# A minibinder against a Caenorhabditis ZZ-type domain protein

The target is a ZZ-type domain-containing protein from Caenorhabditis, and the sequence used here may cover only part of it.

Target sequence: MVYHEELKWAHPDHHDEIMKSSNGGAEPIQVQSAIHTSRIEESRITSHYGTELVYVTFYTYEDRKLVRMVLDERYAFEELLQKANELLPLGRWRLFCGTDTHVSSEFKNSRQVWDAIKQTSYYGIRYLEVRLIKIGESARCDGCYREIFGSRYKCTECADFDLCGVCEMGPIHSFHKLIKI

The site consists largely of strands, with a neighbouring loop and a small part of a helix. It presents tyrosines, aliphatic side chains and charged groups to a 63-residue minibinder.

Starting binder: MMSEEEREEEREMLEEAFRFFQSNGVNISWEEFKSMPLEEQRGLIKFLYYLDFRERAFAFFRR

Predicted starting complex, target first:
Amino acid sequence: MVYHEELKWAHPDHHDEIMKSSNGGAEPIQVQSAIHTSRIEESRITSHYGTELVYVTFYTYEDRKLVRMVLDERYAFEELLQKANELLPLGRWRLFCGTDTHVSSEFKNSRQVWDAIKQTSYYGIRYLEVRLIKIGESARCDGCYREIFGSRYKCTECADFDLCGVCEMGPIHSFHKLIKI
Amino acid sequence: MMSEEEREEEREMLEEAFRFFQSNGVNISWEEFKSMPLEEQRGLIKFLYYLDFRERAFAFFRR
Repeated sequence: MVYHEELKWAHPDHHDEIMKSSNGGAEPIQVQSAIHTSRIEESRITSHYGTELVYVTFYTYEDRKLVRMVLDERYAFEELLQKANELLPLGRWRLFCGTDTHVSSEFKNSRQVWDAIKQTSYYGIRYLEVRLIKIGESARCDGCYREIFGSRYKCTECADFDLCGVCEMGPIHSFHKLIKI
Repeated sequence: MMSEEEREEEREMLEEAFRFFQSNGVNISWEEFKSMPLEEQRGLIKFLYYLDFRERAFAFFRR
């Protein structure tokens, strides 16, 4: 009889015994690191700022880059932006919470990044998904007024009218020819 | 409690799994992976399978 000790990595429920030891997974932030020591000098008067190990996935329309980062609560936004510029150097990027298929709010400061990090965990792994949009390359849909992150349909007769793919499928502006760009 | 032999076998499985994912947009070096504590290696591999499953599910339902 072959023993079926197959490792189940597809679903978190299969590793409950392993995850029991993760009670220490909420480790104290590594404030005693050399990097933390210099930042402690900057913040010693008020409060302790945290650091977190975060697995960040950067998305463009076509690319995905997963990296391991140690983020500082005070500078997380700048640290993400710097990493994005290192990984995808031909753009100036806006950072959004999202993926290649779903985009929500824009990150504009480190507090917003930090709040998003605190809302994500998968078996002791902090993660963050960041959609990158080039500055100056977005358009706004004139049907729903959201930014267009996917297919863009431009009116050939109006001076400045665009629809996203969802609105283009509807009756909005159907009296003019639209071209996909 | 796991024996030393069981931990080494798990470590080898985790390393094999990481090599499987390493070519698909994972910008984590082999050296960085090997230097992680075992608990972090476990969490990362579970996370990579989760991302892979999620992406395949989305592709299936996009039509």

Every structure and outcome described here is predicted by computation, and none is measured. Each trial changes the binder and is compared with the baseline, the best design up to that point.

## The strand-binding loop and helix 3

Trial 1 makes the change N24->T in a binder loop, where N24 forms a backbone hydrogen bond with target R64. The change is predicted to be harmless but offers no gain, so it is not kept. T24 retains the bond in a shifted pose, and binder I28 replaces V26 against target L66. A bond involving the backbone probably depends little on the side chain.

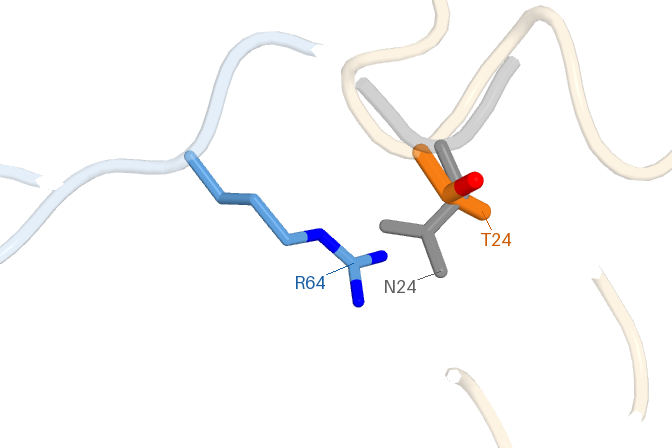
N24->T beside target R64, with the old side chain in gray, the new one in orange and the target in blue. The close-ups each come from a single predicted structure, whose polar contacts are dashed; the description keeps to bonds found in a majority of the models.

Trial 2 combines N24->D/E39->I/Y50->E. N24 bonds to target R64, while on helix 3, E39 has no stable partner and Y50 rests against target Y122. The set is predicted to be harmful. D24 makes its backbone bond with target K65 instead, I39 stays uninvolved, and E50 both touches and hydrogen-bonds to target Y122. The new acidic groups may suit these spots poorly, but no single change can be blamed.

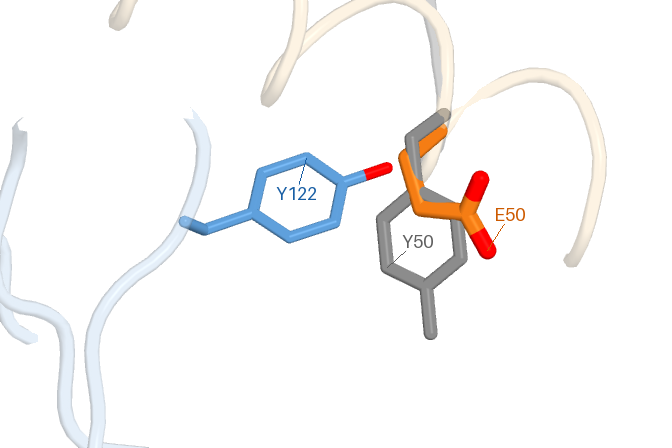
Y50->E beside target Y122, with the old binder superimposed on the new pose.

In trial 3, Y50->L alone replaces the ring lying against target Y122. The prediction is that this is harmful. Leucine still reaches Y122 and binder F58 meets target T101, but binder R54 loses its hydrogen bond to target Y59. Hydrophobic contact alone seems insufficient at position 50.

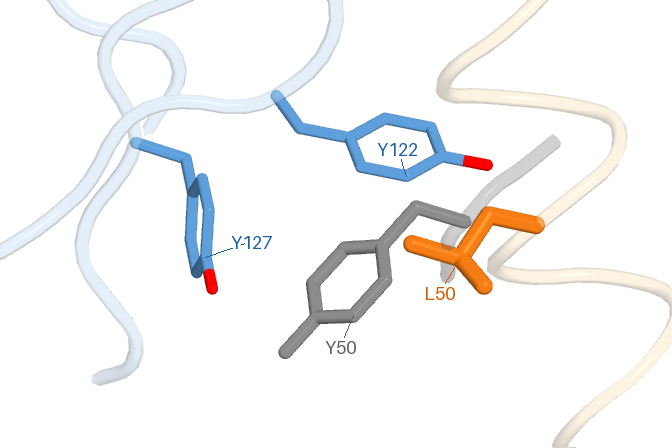
Y50->L with target Y122 and Y127.

## Around target Y55, L66 and R68

Trial 4 applies E32->D on helix 2, where the glutamate lies against target R68 and forms a salt bridge with it. This is predicted to be harmful. D32 has no lasting target contact, the binder shifts so that its M36 meets R68, and binder G25 loses its backbone bond with target L66. Aspartate keeps the charge but is one carbon shorter, which probably leaves the arginine out of reach.

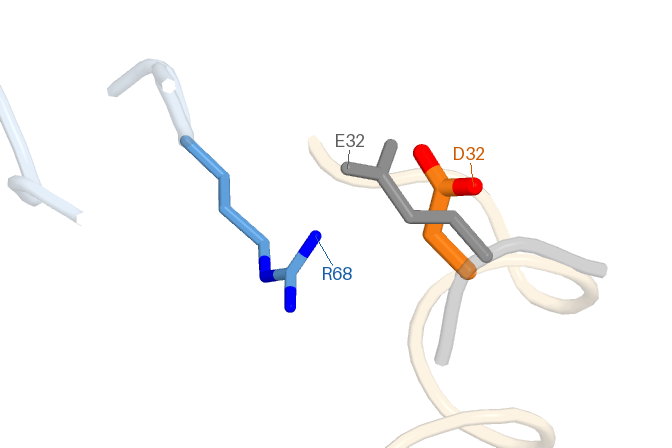
E32->D beside target R68.

Trial 5 tests L48->N at a helix 3 leucine that only grazes target L66. It is predicted to be very harmful, and no reliable binding arrangement emerges. So faint a contact does not explain the loss. The leucine may support the binder's own fold, a role for which polar asparagine, a poor helix former, is ill suited.

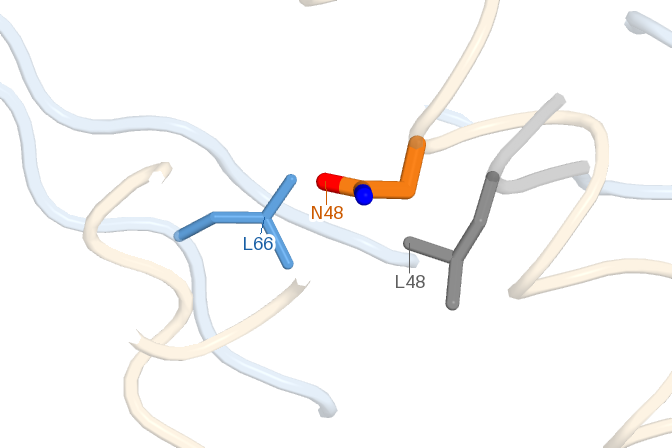
L48->N near target L66.

Trial 6 introduces L14->I/E40->D/I45->A. L14, on helix 1, has no consistent target contact. On helix 3, E40 touches target L53, hydrogen-bonds to Y55 and forms a salt bridge with R68, while I45 leans on target W9. Together the changes are predicted to be harmful. None of the new residues holds a target contact, and the pose moves. Shortening two interface side chains is a likely cause, though their effects cannot be separated.

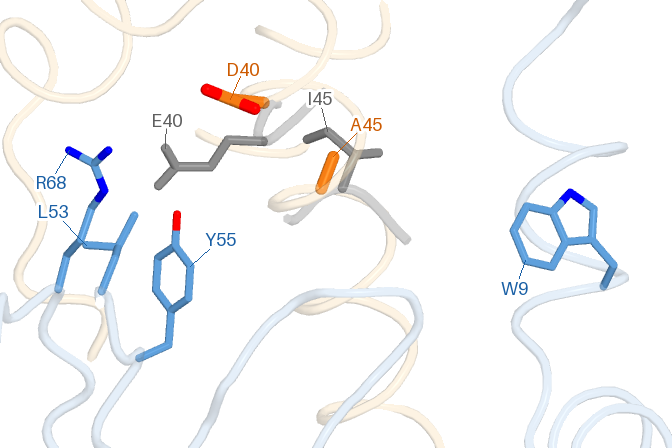
E40->D/I45->A with target W9, L53, Y55 and R68.

Trial 7 makes N27->Q at a loop residue whose backbone pairs with that of target L66. The change is predicted to be helpful and enters the baseline. Q27 preserves the pairing and also packs against target K65, L66, V67 and L87. Elsewhere, binder F58 gains target T101 and binder E40 leaves target L53. The extra methylene probably lets the side chain lie across the strand while its tip stays polar.

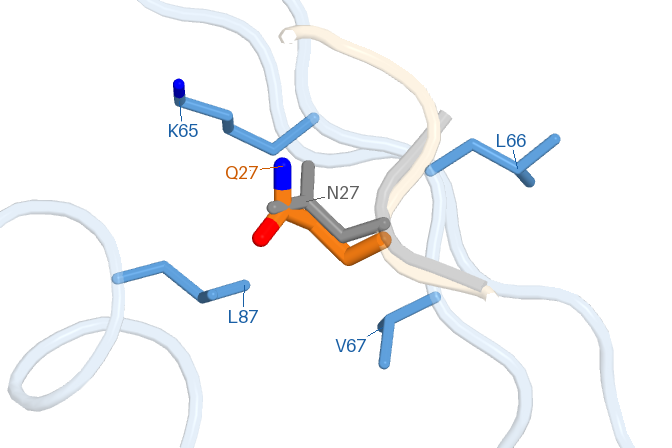
N27->Q with target K65, L66, V67 and L87.

## Helix 3 and the target tyrosines

Trial 8 combines E40->M/Y50->V/R54->H. E40 bonds to target Y55 and R68, and Y50 touches target Y122. R54, in the loop after helix 3, has a hydrogen bond to target Y59 and a salt bridge to E129. The combination is predicted to be very harmful, and the binder cannot be placed with confidence. Removing two salt bridges at once may contribute, as may the valine.

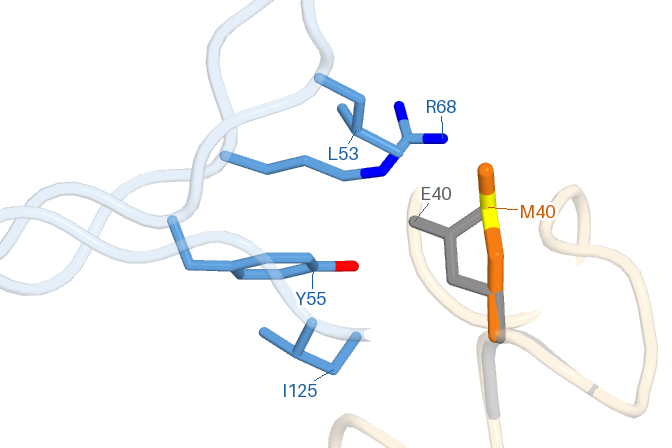
E40->M with target L53, Y55, R68 and I125, the variant superimposed on the earlier pose.

Trial 9 tests I28->L/K46->M/Y50->D. Loop residue I28 sits against target Y55 and R68, while K46 and Y50 meet target Y123 and Y122, respectively. These changes are also predicted to be very harmful. With no dependable pose, the new contacts are unknown. Altered branching at 28 or a more negative helix 3 could be responsible.

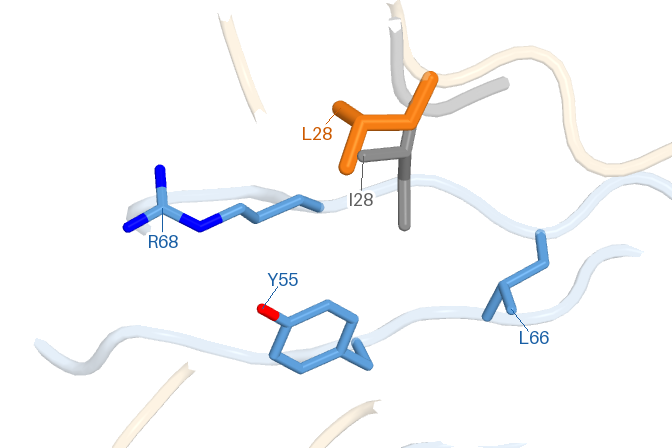
I28->L with target Y55, L66 and R68, the variant superimposed on the earlier pose.

Trial 10 isolates Y50->V, again at the contact with target Y122. Valine is predicted to be harmful. It still touches Y122, so the contacts offer no explanation. Like leucine, it lacks tyrosine's reach and polar tip, and its branching near the backbone tends to disfavor helices.

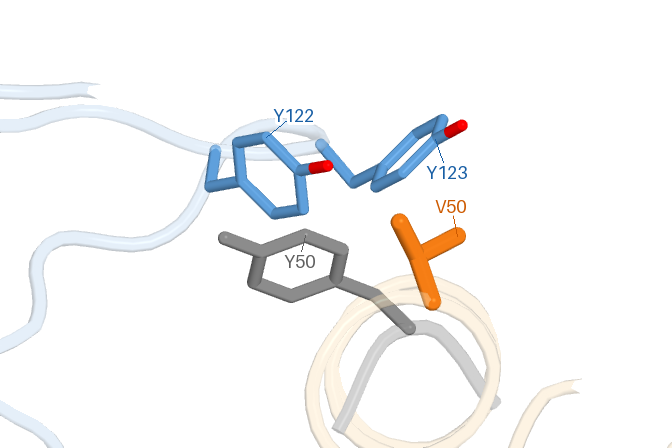
Y50->V with target Y122 and Y123.

In trial 11, L44->M alters a helix 3 residue resting on target Y55. The predicted effect is harmful. M44 keeps that contact, but the pose shifts: binder M36, F47 and L48 gain contacts with target R68, Y55 and L66, respectively, while binder R54 loses its bond to target Y59. Flexible methionine may seat the helix less precisely than leucine, despite the added contacts.

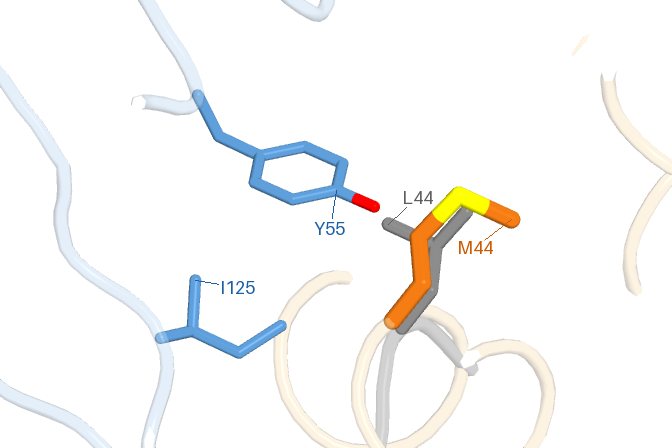
L44->M with target Y55 and I125, the old binder superimposed on the new pose.

Trial 12 makes Y50->K at the tyrosine facing target Y122. Lysine is predicted to be helpful and joins Q27 in the baseline. It maintains the Y122 contact, and in the adjusted pose binder L51 gains a backbone hydrogen bond with target R64. Its long chain may supply packing surface while ending in a positive, water-compatible tip, a combination that leucine, valine and the acidic residues lack.

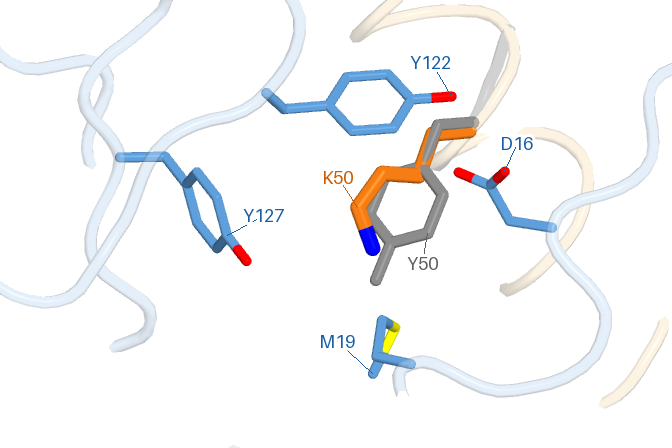
Y50->K with target D16, M19, Y122 and Y127, the old binder superimposed on the new pose.

## The binder helices and the target strands

Trial 13 applies E32->Q/E39->R/R42->E. E32 packs and pairs with target R68, whereas E39 and R42 on helix 3 have no regular target partners. The set is predicted to be very harmful and yields no trustworthy pose. Glutamine cannot form the salt bridge, and the two charge reversals may disturb the binder's own electrostatics, but neither effect is isolated.

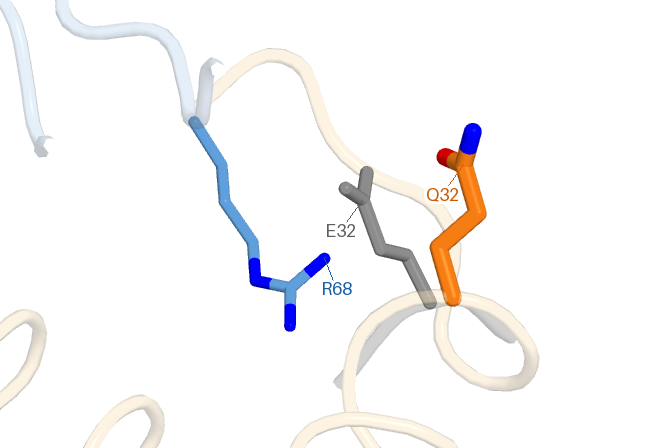
E32->Q beside target R68, with the variant superimposed on the earlier pose.

Trial 14 combines E8->A/K46->A/F47->L. E8, on helix 1, has no persistent target contact, K46 touches target Y123, and F47 lies against target Y122, I125 and Y127. The combination is predicted to be helpful, and all three changes are carried forward. A8 remains uninvolved, A46 meets target Y122 and Y123, and L47 meets target Y55 and Y127. Binder E32 loses its hold on target R68. Smaller side chains may let helix 3 settle among the tyrosines, although the credit belongs to the set.

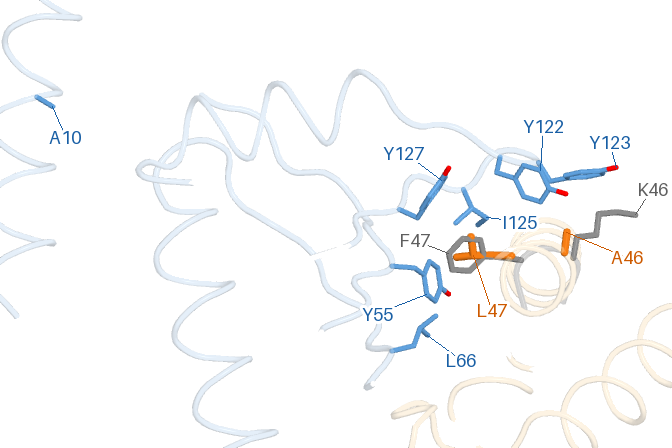
K46->A/F47->L with target residues including Y55, Y122, Y123, I125 and Y127.

Trial 15 tests V26->I/Q27->H/L51->F. In the loop, V26 brushes target L66, while Q27 pairs with its backbone and touches target K65, V67 and L87. L51 has a backbone bond with target R64. The changes are predicted to be harmful. Those contacts persist and F51 adds target Y127 and E129, but the pose shifts and binder N24 loses its backbone bond with target K65. The added bulk may push the loop out of alignment.

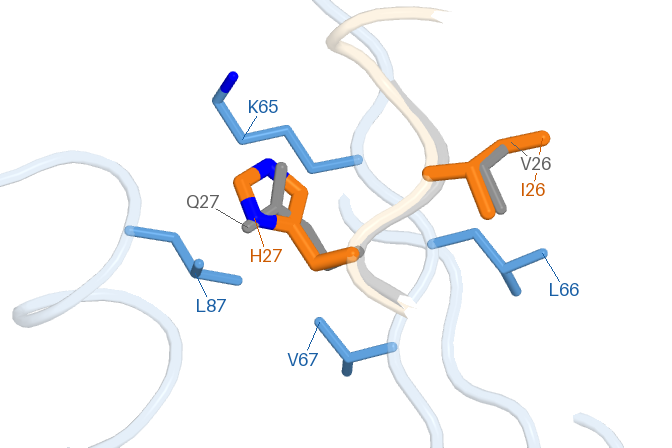
V26->I/Q27->H with target K65, L66, V67 and L87.

## The whole interface

The best design comes from trial 14. It carries E8->A/N27->Q/K46->A/F47->L/Y50->K and is predicted to be far better than the start, with a confidently modelled interface.

Final binder: MMSEEERAEEREMLEEAFRFFQSNGVQISWEEFKSMPLEEQRGLIALLYKLDFRERAFAFFRR

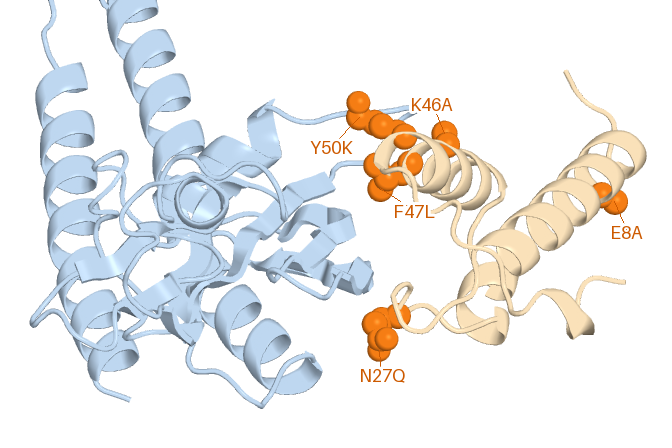
The final complex, with the target in pale blue, the binder in pale orange and side chains that differ from the start as orange spheres.

The predictions favor a binder loop that pairs with the target L66 backbone through positions 25 and 27, with glutamine at 27 reaching across target K65, V67 and L87. Binder I28 covers target Y55, L66 and R68, and binder E40 bonds to Y55 and R68, although changes at 28 and 40 are tested only in combinations.

Along helix 3, they favor leucine over methionine at 44 and over asparagine at 48, and a long, positively charged lysine at 50 against target Y122 and Y127. Alanine at 46 and leucine at 47 suit the target tyrosines as part of a combined change.

They disfavor shorter hydrophobic residues at 50 and, less certainly, acidic ones there, along with added bulk at 26, 27 and 51 together. Glutamate is preferred to aspartate at 32, even though the best design does without that salt bridge. Extra contacts alone do not ensure a better prediction, and a residue with little target contact may still be worth preserving.